# Mutating a minibinder against a Treponema protein

The target is an amidohydrolase-related domain-containing protein from Treponema.

Target sequence: MTDYHVHIGQFEDVYYYADRVFSALKTCGTDEVYFSSTTSCMYFKECSDLTDKSDLKAQAPSAKNLYEGIKEEVSNALLAAKKIGIKAYALYWCVPELHKSLGFSVCEVMKTLPYEGFKIHPLAQKWNLSESFTALLTEEIFSYAEQNGLRIVIHCGDDTICSPRLFENQIKKHPKAIVQLAHSRPVNDTLYMLKKYPNTICDTAFAPKYVVGEIRNAGFSDRLLYGSDFPITHYRKIAPKEDPTEKELLEFLNN

Starting binder: MTKKELEKEYKKFKKEAEKIFKKEGLKVDPDEIAKKFGEKLTIKKKGKFIDIYDADGELVKSFF

The two are predicted to dock like this:
Amino acid sequence: MTDYHVHIGQFEDVYYYADRVFSALKTCGTDEVYFSSTTSCMYFKECSDLTDKSDLKAQAPSAKNLYEGIKEEVSNALLAAKKIGIKAYALYWCVPELHKSLGFSVCEVMKTLPYEGFKIHPLAQKWNLSESFTALLTEEIFSYAEQNGLRIVIHCGDDTICSPRLFENQIKKHPKAIVQLAHSRPVNDTLYMLKKYPNTICDTAFAPKYVVGEIRNAGFSDRLLYGSDFPITHYRKIAPKEDPTEKELLEFLNN
Amino acid sequence: MTKKELEKEYKKFKKEAEKIFKKEGLKVDPDEIAKKFGEKLTIKKKGKFIDIYDADGELVKSFF
């Protein structure tokens, strides 16, 4: 079974170790995962949110150290997946301010590890398509994905900045890029995109039952992928105080 | 739950939801959510996550 929406790494004050996440999923019958690192949402010294916050800046990693740390984390996750016997596809979680701070191109980053696609979170990363750097970075992502037949997993939600339609112009311009409209919310915008753009798919990750039902009833069951959002589902329900053990993650999946 | 108890609980939910939506800059009308999903609603905020559940504990809206 394939899980098209998995996370690892730092989430808020808790660290989800890739080996523990993948082992729990494998024990529960998952053979393949598409994963991205939530460590990508950590603040770094150069981010705009910390400009006037010198104490928080002192505690935050540099952009370079965060990027190198994430790269090592993903590399170790891929090694752990091989040892566990789960097939893991890494998604590069693109952060516009990180690219701005380090001056890396998408092409340069995608050659550093065997990434199989991208993760974009418009709300978490304040993805402003009217800002020229972000607009050019977006074009670079979609162009690269189209040229290489890669997947772009886009967070969607019940907020106007996270509409499944946010990237409609890019999706239309790049018909060979595979675009996964994650969480499938709001459902009317998801259905609009599925009907209009053959290169769009969606997933069940933290999707309301009525959303899943409407997508299936509209005849799009084959373009609605299974995604768990694990282990963020664990965080949302348990709110752990310490980094979860494999046993705790397995008990959550079996409950 | 009596009709009066439900109305009291909905007013409590609506007050809490309106506070959260205003603080976060969300232009969302709780009455429109209740119109579709019923008035027995729970709002939960954990960090950036803002989630609304129906009477059966099923997720109906997720804003982040």

Every structure and outcome here is a computed prediction, with no experimental measurement behind it.

## The binder's strands and nearby loops

For target binding, is the Lys35Ala, Phe49Ala, Ser62Ala variant an upgrade or a downgrade?

Prediction: A downgrade, so the starting binder remains the current lead. Phe49Ala removes a ring resting against target Phe11, Ile232 and Arg236. The variant has no reliable pose, leaving the cause uncertain.

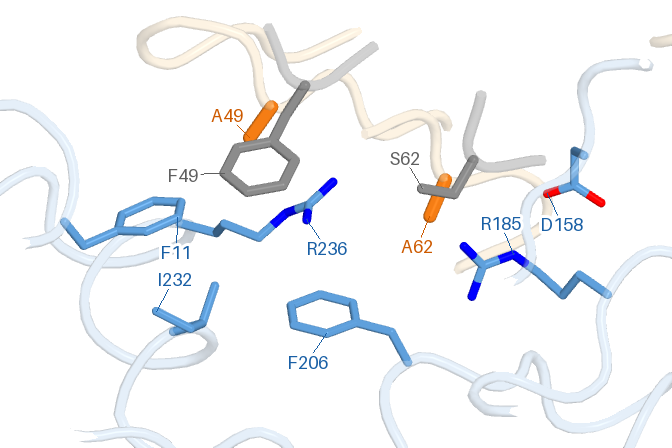
Ser62Ala and Phe49Ala, with old side chains gray, new ones orange, and target residues including Phe11, Asp158 and Arg236 blue. Here and below, any dashes link polar atoms that lie close in one sampled model; the description keeps to bonds found in a majority of the models.

Would Leu26Ala, Phe37Ala, Glu58Met and Val60Ile make modelled binding worse or better?

Prediction: Far worse. The binder gives up a ring against target Tyr210 and the charge that pairs with target Lys209. Either loss could matter, but the new pose is uncertain.

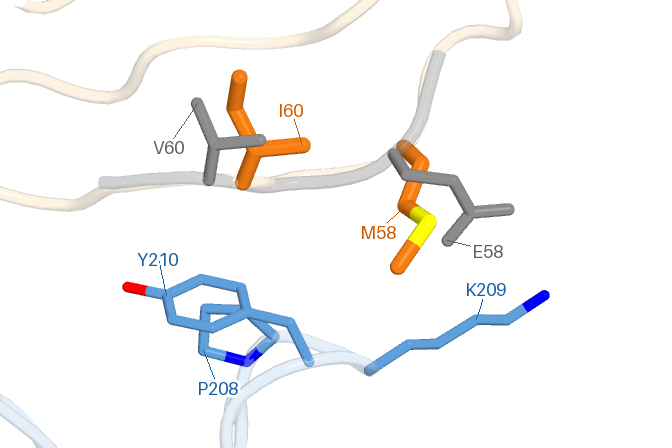
Glu58Met and Val60Ile overlaid on the earlier pose, with target Pro208, Lys209 and Tyr210.

Is the Leu26Ala, Asp51Glu, Phe63Glu, Phe64Tyr variant predicted to improve on the current lead?

Prediction: No, a large step backward. Binder Phe63 lies against target Asp158, where glutamate might meet charge repulsion, though no dependable pose confirms this.

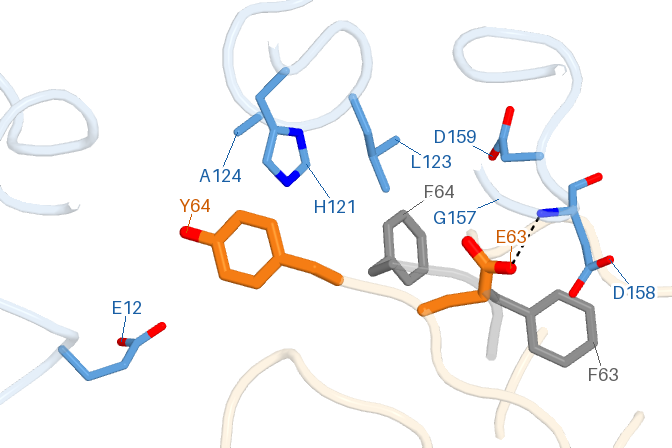
Phe64Tyr and Phe63Glu with target Leu123, Asp158 and Asp159.

Suppose you might order the Phe37Ile, Phe49Gln, Tyr53Ile, Ser62Trp variant: should you expect better or worse binding?

Prediction: Worse; computed binding drops sharply. Binder Ser62 hydrogen-bonds through its backbone to target Asp158 and Arg185. Tryptophan may crowd this close approach, although its placement is unresolved.

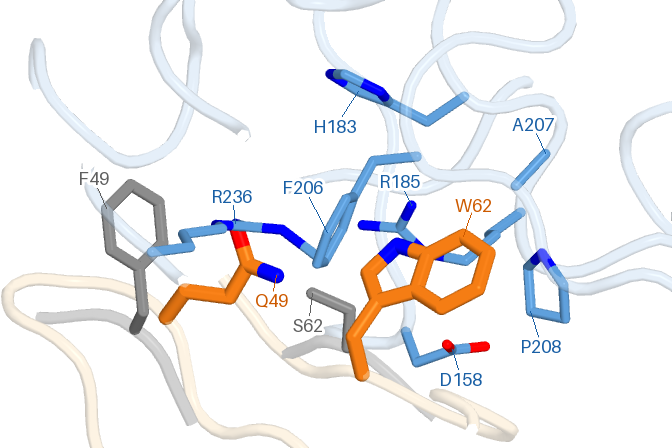
Ser62Trp and Phe49Gln overlaid on the earlier pose, with target Asp158, Arg185 and Arg236.

Is the Leu26Phe, Phe49Glu, Phe63Tyr, Phe64Leu variant a weaker or stronger partner in the model?

Prediction: Much weaker, it appears. No convincing pose emerges. Placing a charge where binder Phe49 meets the target's nonpolar Phe11 and Ile232 is one plausible cost.

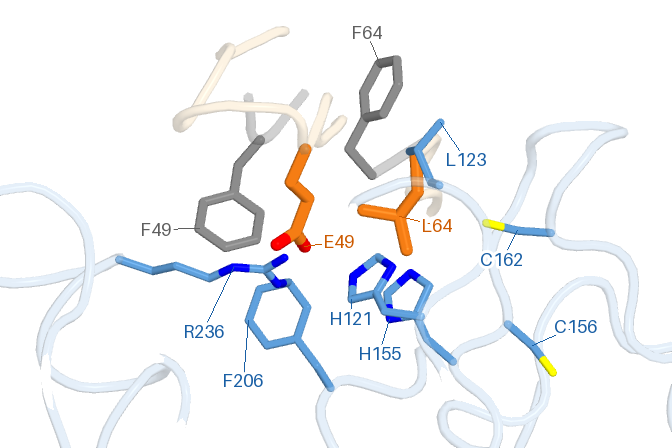
Phe64Leu and Phe49Glu overlaid on the earlier pose, with target Leu123, Phe206 and Arg236.

Is the Phe37Tyr, Phe49Trp, Phe64Ile variant an upgrade or a downgrade?

Prediction: A large downgrade. The original rings touch target Tyr210, Phe11 and Leu123, respectively. Their replacements remain largely hydrophobic yet give no trustworthy pose, suggesting that shape matters too.

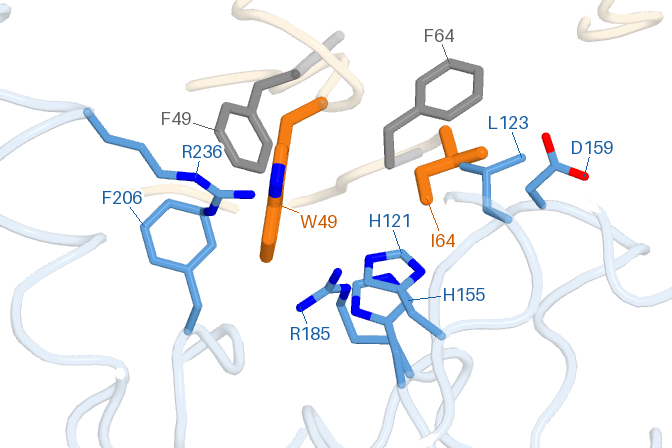
Phe49Trp and Phe64Ile overlaid on the earlier pose, with target Leu123, Phe206 and Arg236.

## Around the binder's C-terminal strand

Hypothetically, would Lys46Phe, Ser62Arg and Phe64Tyr make binding worse or better?

Prediction: Far worse. Binder Ser62 sits beside target Arg185, so arginine could bring both crowding and like-charge repulsion. The modelled complex is too uncertain to tell.

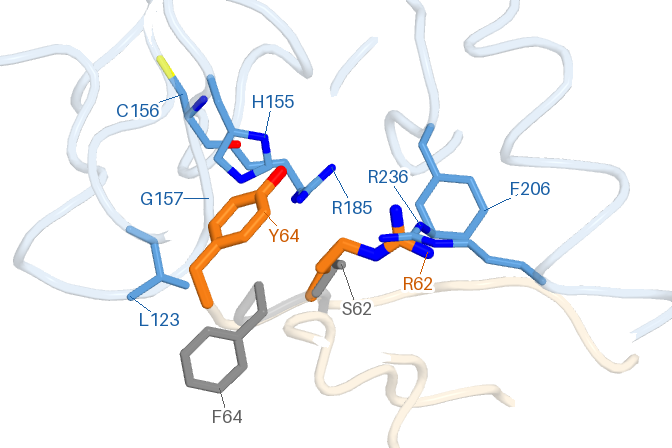
Phe64Tyr and Ser62Arg overlaid on the earlier pose, with target Leu123, Arg185 and Phe206.

Is the Leu26Gln, Ser62Ala, Phe63Tyr, Phe64Asn variant expected to improve on the current lead?

Prediction: No, a step backward. Binder Ala62 keeps its backbone bonds, while Gln26 and the Asn64 backbone add hydrogen bonds to target Asp159. These contacts do not explain the decline, though asparagine may suit target Leu123 less than phenylalanine does.

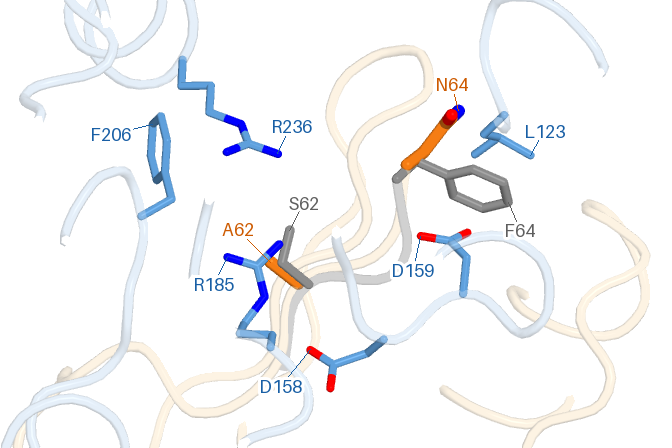
Ser62Ala and Phe64Asn with target Leu123, Asp158, Asp159 and Arg185.

Before ordering the Lys4Glu, Leu26Ile, Lys48Arg, Ser62Ala variant, should you expect better or worse binding?

Prediction: Better; computed binding improves, and this becomes the current lead. Binder Arg48 forms a salt bridge with target Glu12, where lysine had no lasting contact. Binder Ala62 retains the backbone bonds, which need no serine hydroxyl, and nestles against target Arg185 and Phe206. Both may help; binder Glu4 and Ile26 make little or no contact.

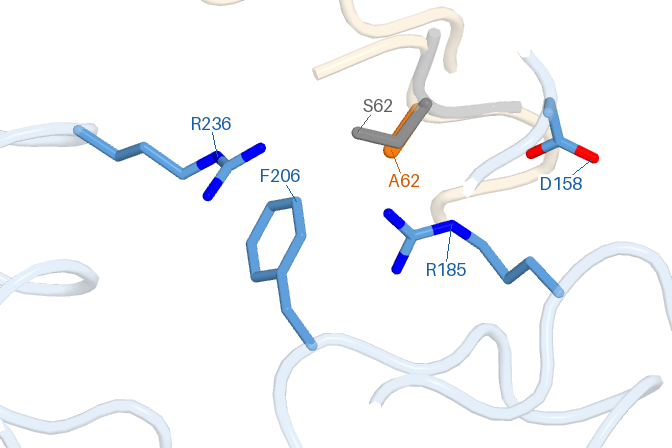
Ser62Ala with target Asp158, Arg185, Phe206 and Arg236.

Is the Lys44Tyr, Ala62Asp, Phe64His variant modelled as a weaker or stronger partner?

Prediction: Much weaker, it appears. Aspartate may repel target Asp158, and histidine is more polar than the ring lying against target His121, Leu123 and Ala124. Without a credible pose, neither explanation is secure.

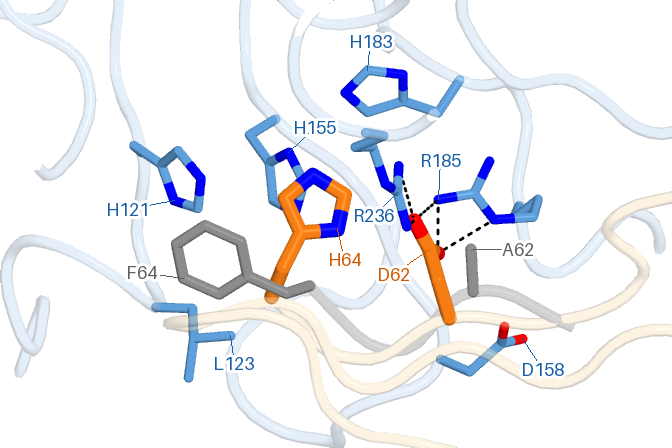
Phe64His and Ala62Asp with target His121, Leu123, Asp158 and Arg185.

## The patch around target Phe11 and Glu12

Is the Lys46Val, Arg48Glu, Phe64Leu variant an upgrade or a downgrade?

Prediction: A steep downgrade. Binder Glu48 makes a backbone hydrogen bond to target Glu12, but like charges now replace the salt bridge. Binder Leu64 only grazes target His121 and Leu123. The binder also shifts, losing contacts elsewhere, including the bond from its Val60 to target Tyr210.

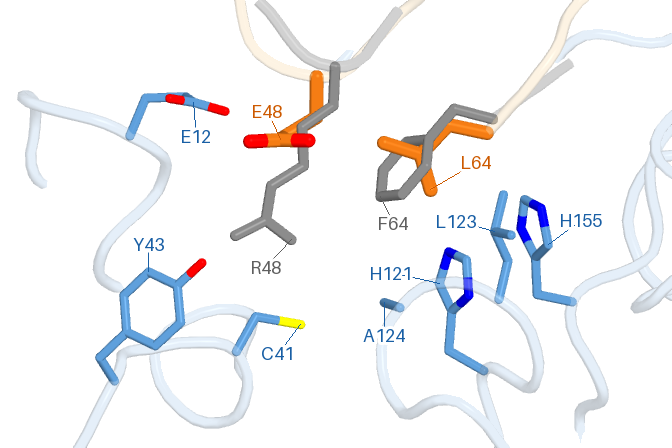
Phe64Leu and Arg48Glu with target Glu12, His121 and Leu123.

Would Phe37Ile, Lys46Trp, Phe49Tyr and Val60Phe make modelled binding worse or better?

Prediction: Far worse. Binder Lys46 hydrogen-bonds to the backbone of target Arg236 and Lys237, which bulky tryptophan may struggle to reproduce. The variant cannot be placed reliably.

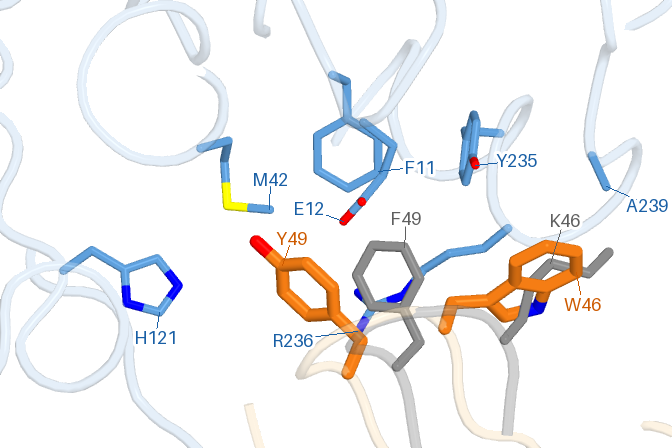
Phe49Tyr and Lys46Trp with target Phe11, Tyr235, Arg236 and Ala239.

Is the Phe37Met, Arg48Thr, Phe49Tyr, Phe64Leu variant predicted to improve on the current lead?

Prediction: No, a long step backward. Threonine cannot form a salt bridge with target Glu12, and the binder again loses its terminal ring. Both are plausible costs, although the pose is unresolved.

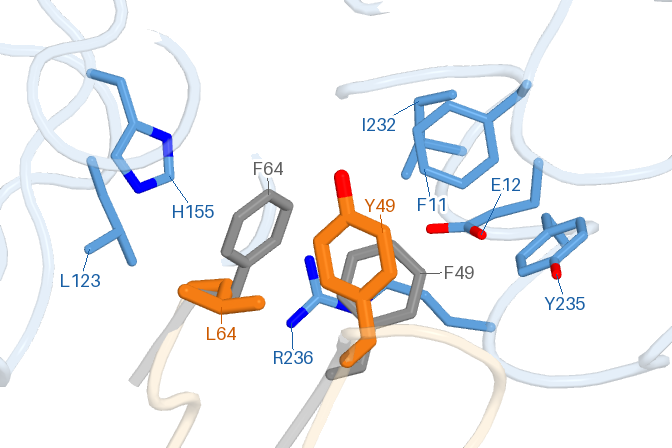
Phe64Leu and Phe49Tyr with target Phe11, Leu123 and Arg236.

If you order the Lys45Ser, Phe49Ala, Lys61Ser variant, should you expect better or worse binding?

Prediction: Far better; computed binding improves greatly, and these mutations join the current lead. Binder Ala49 still touches target Tyr235 and Arg236 but releases Phe11 and Ile232. Binder Ser61 replaces a salt bridge to target Asp158 with a hydrogen bond, while binder Ser45 makes no lasting contact.

Elsewhere, binder Lys46 gains a salt bridge to target Asp13, and binder Val60 and Ala62 lose backbone hydrogen bonds. Smaller side chains may let the binder settle differently, but the contacts do not clearly explain so large a gain. Phe49Ala also appears in the first variant, a downgrade, so the surrounding sequence seems to matter.

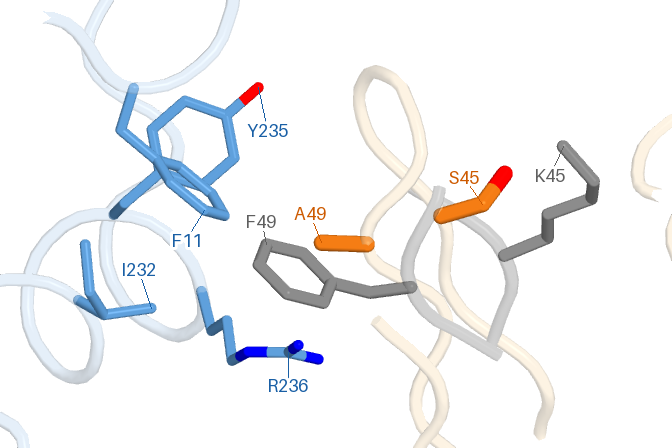
Phe49Ala and Lys45Ser with target Phe11, Ile232, Tyr235 and Arg236.

## The binder's second helix and the target's acidic loop

Is the Phe37Trp, Tyr53Phe, Glu58Ser, Phe63Val variant a weaker or stronger partner in the model?

Prediction: Much weaker, it appears. Binder positions 37 and 58 let go of target Tyr210 and Lys209, and Val63 loses the ring's packing against target Asp158 and Asp159. New contacts elsewhere with target Asp159 and Thr160 apparently cannot compensate.

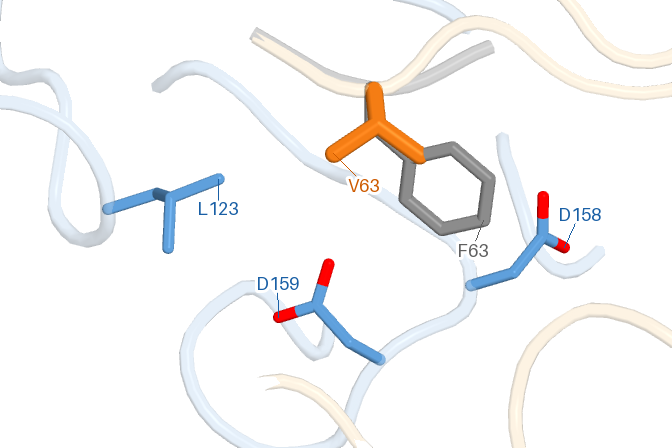
Phe63Val with target Leu123, Asp158 and Asp159.

Is the Pro30Val, Lys36Arg, Phe37Tyr, Ile43Leu variant an upgrade or a downgrade?

Prediction: An upgrade, and these mutations are kept. Where lysine only brushed target Tyr210, binder Arg36 forms a salt bridge with target Asp158 and rests against Pro186. Binder position 37 leaves target Tyr210 and hydrogen-bonds to Asp158. A positive charge and a hydroxyl both suit this acidic site, though neither is tested alone, and Phe37Tyr also occurs in an earlier, much poorer variant. Binder Val30 and Leu43 make no persistent contact.

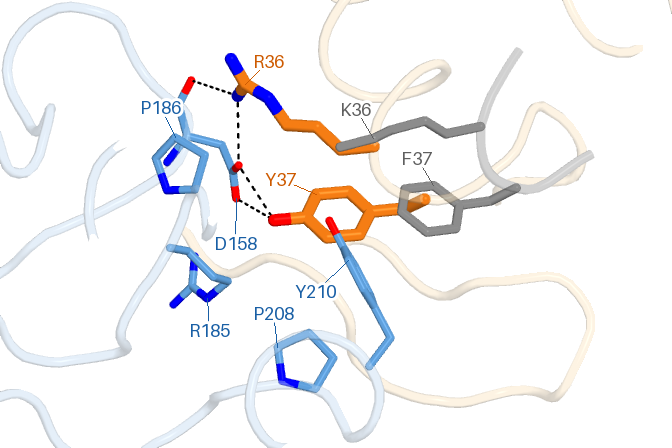
Phe37Tyr and Lys36Arg with target Asp158, Pro186 and Tyr210.

## What the target wants from a binder

This last variant is the best overall, with far better predicted binding than the start. It carries Lys4Glu, Leu26Ile, Pro30Val, Lys36Arg, Phe37Tyr, Ile43Leu, Lys45Ser, Lys48Arg, Phe49Ala, Lys61Ser and Ser62Ala.

Final binder: MTKEELEKEYKKFKKEAEKIFKKEGIKVDVDEIAKRYGEKLTLKSKGRAIDIYDADGELVSAFF

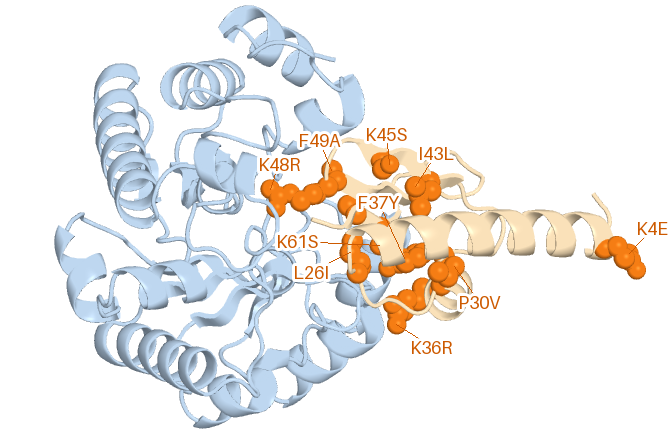
The final complex, with the target pale blue, the binder pale orange, and side chains that differ from the start as orange spheres.

Because the mutations come in groups, preferences at single positions are inferences. Around target Asp158, the predictions favor hydrogen-bond donors on the binder: Arg36, Tyr37 and Ser61. They also favor binder Arg48 opposite target Glu12, and binder Lys46 reaching the backbone of target Ala239 and Pro240.

For packing, they favor keeping binder Phe63 against target Asp158 and Asp159, and binder Phe64 against target Phe11, Glu12, Cys41 and Ala124; every variant replacing either ring fares worse. Binder Glu58, Leu59 and Val60 cover target Phe206, Pro208 and Lys209. Alanine suffices at binder positions 49 and 62 in the final setting.

The predictions argue against bulky or charged residues at binder position 62, hydrophobic replacements for its Lys46, and acidic side chains facing target Glu12 or Asp158.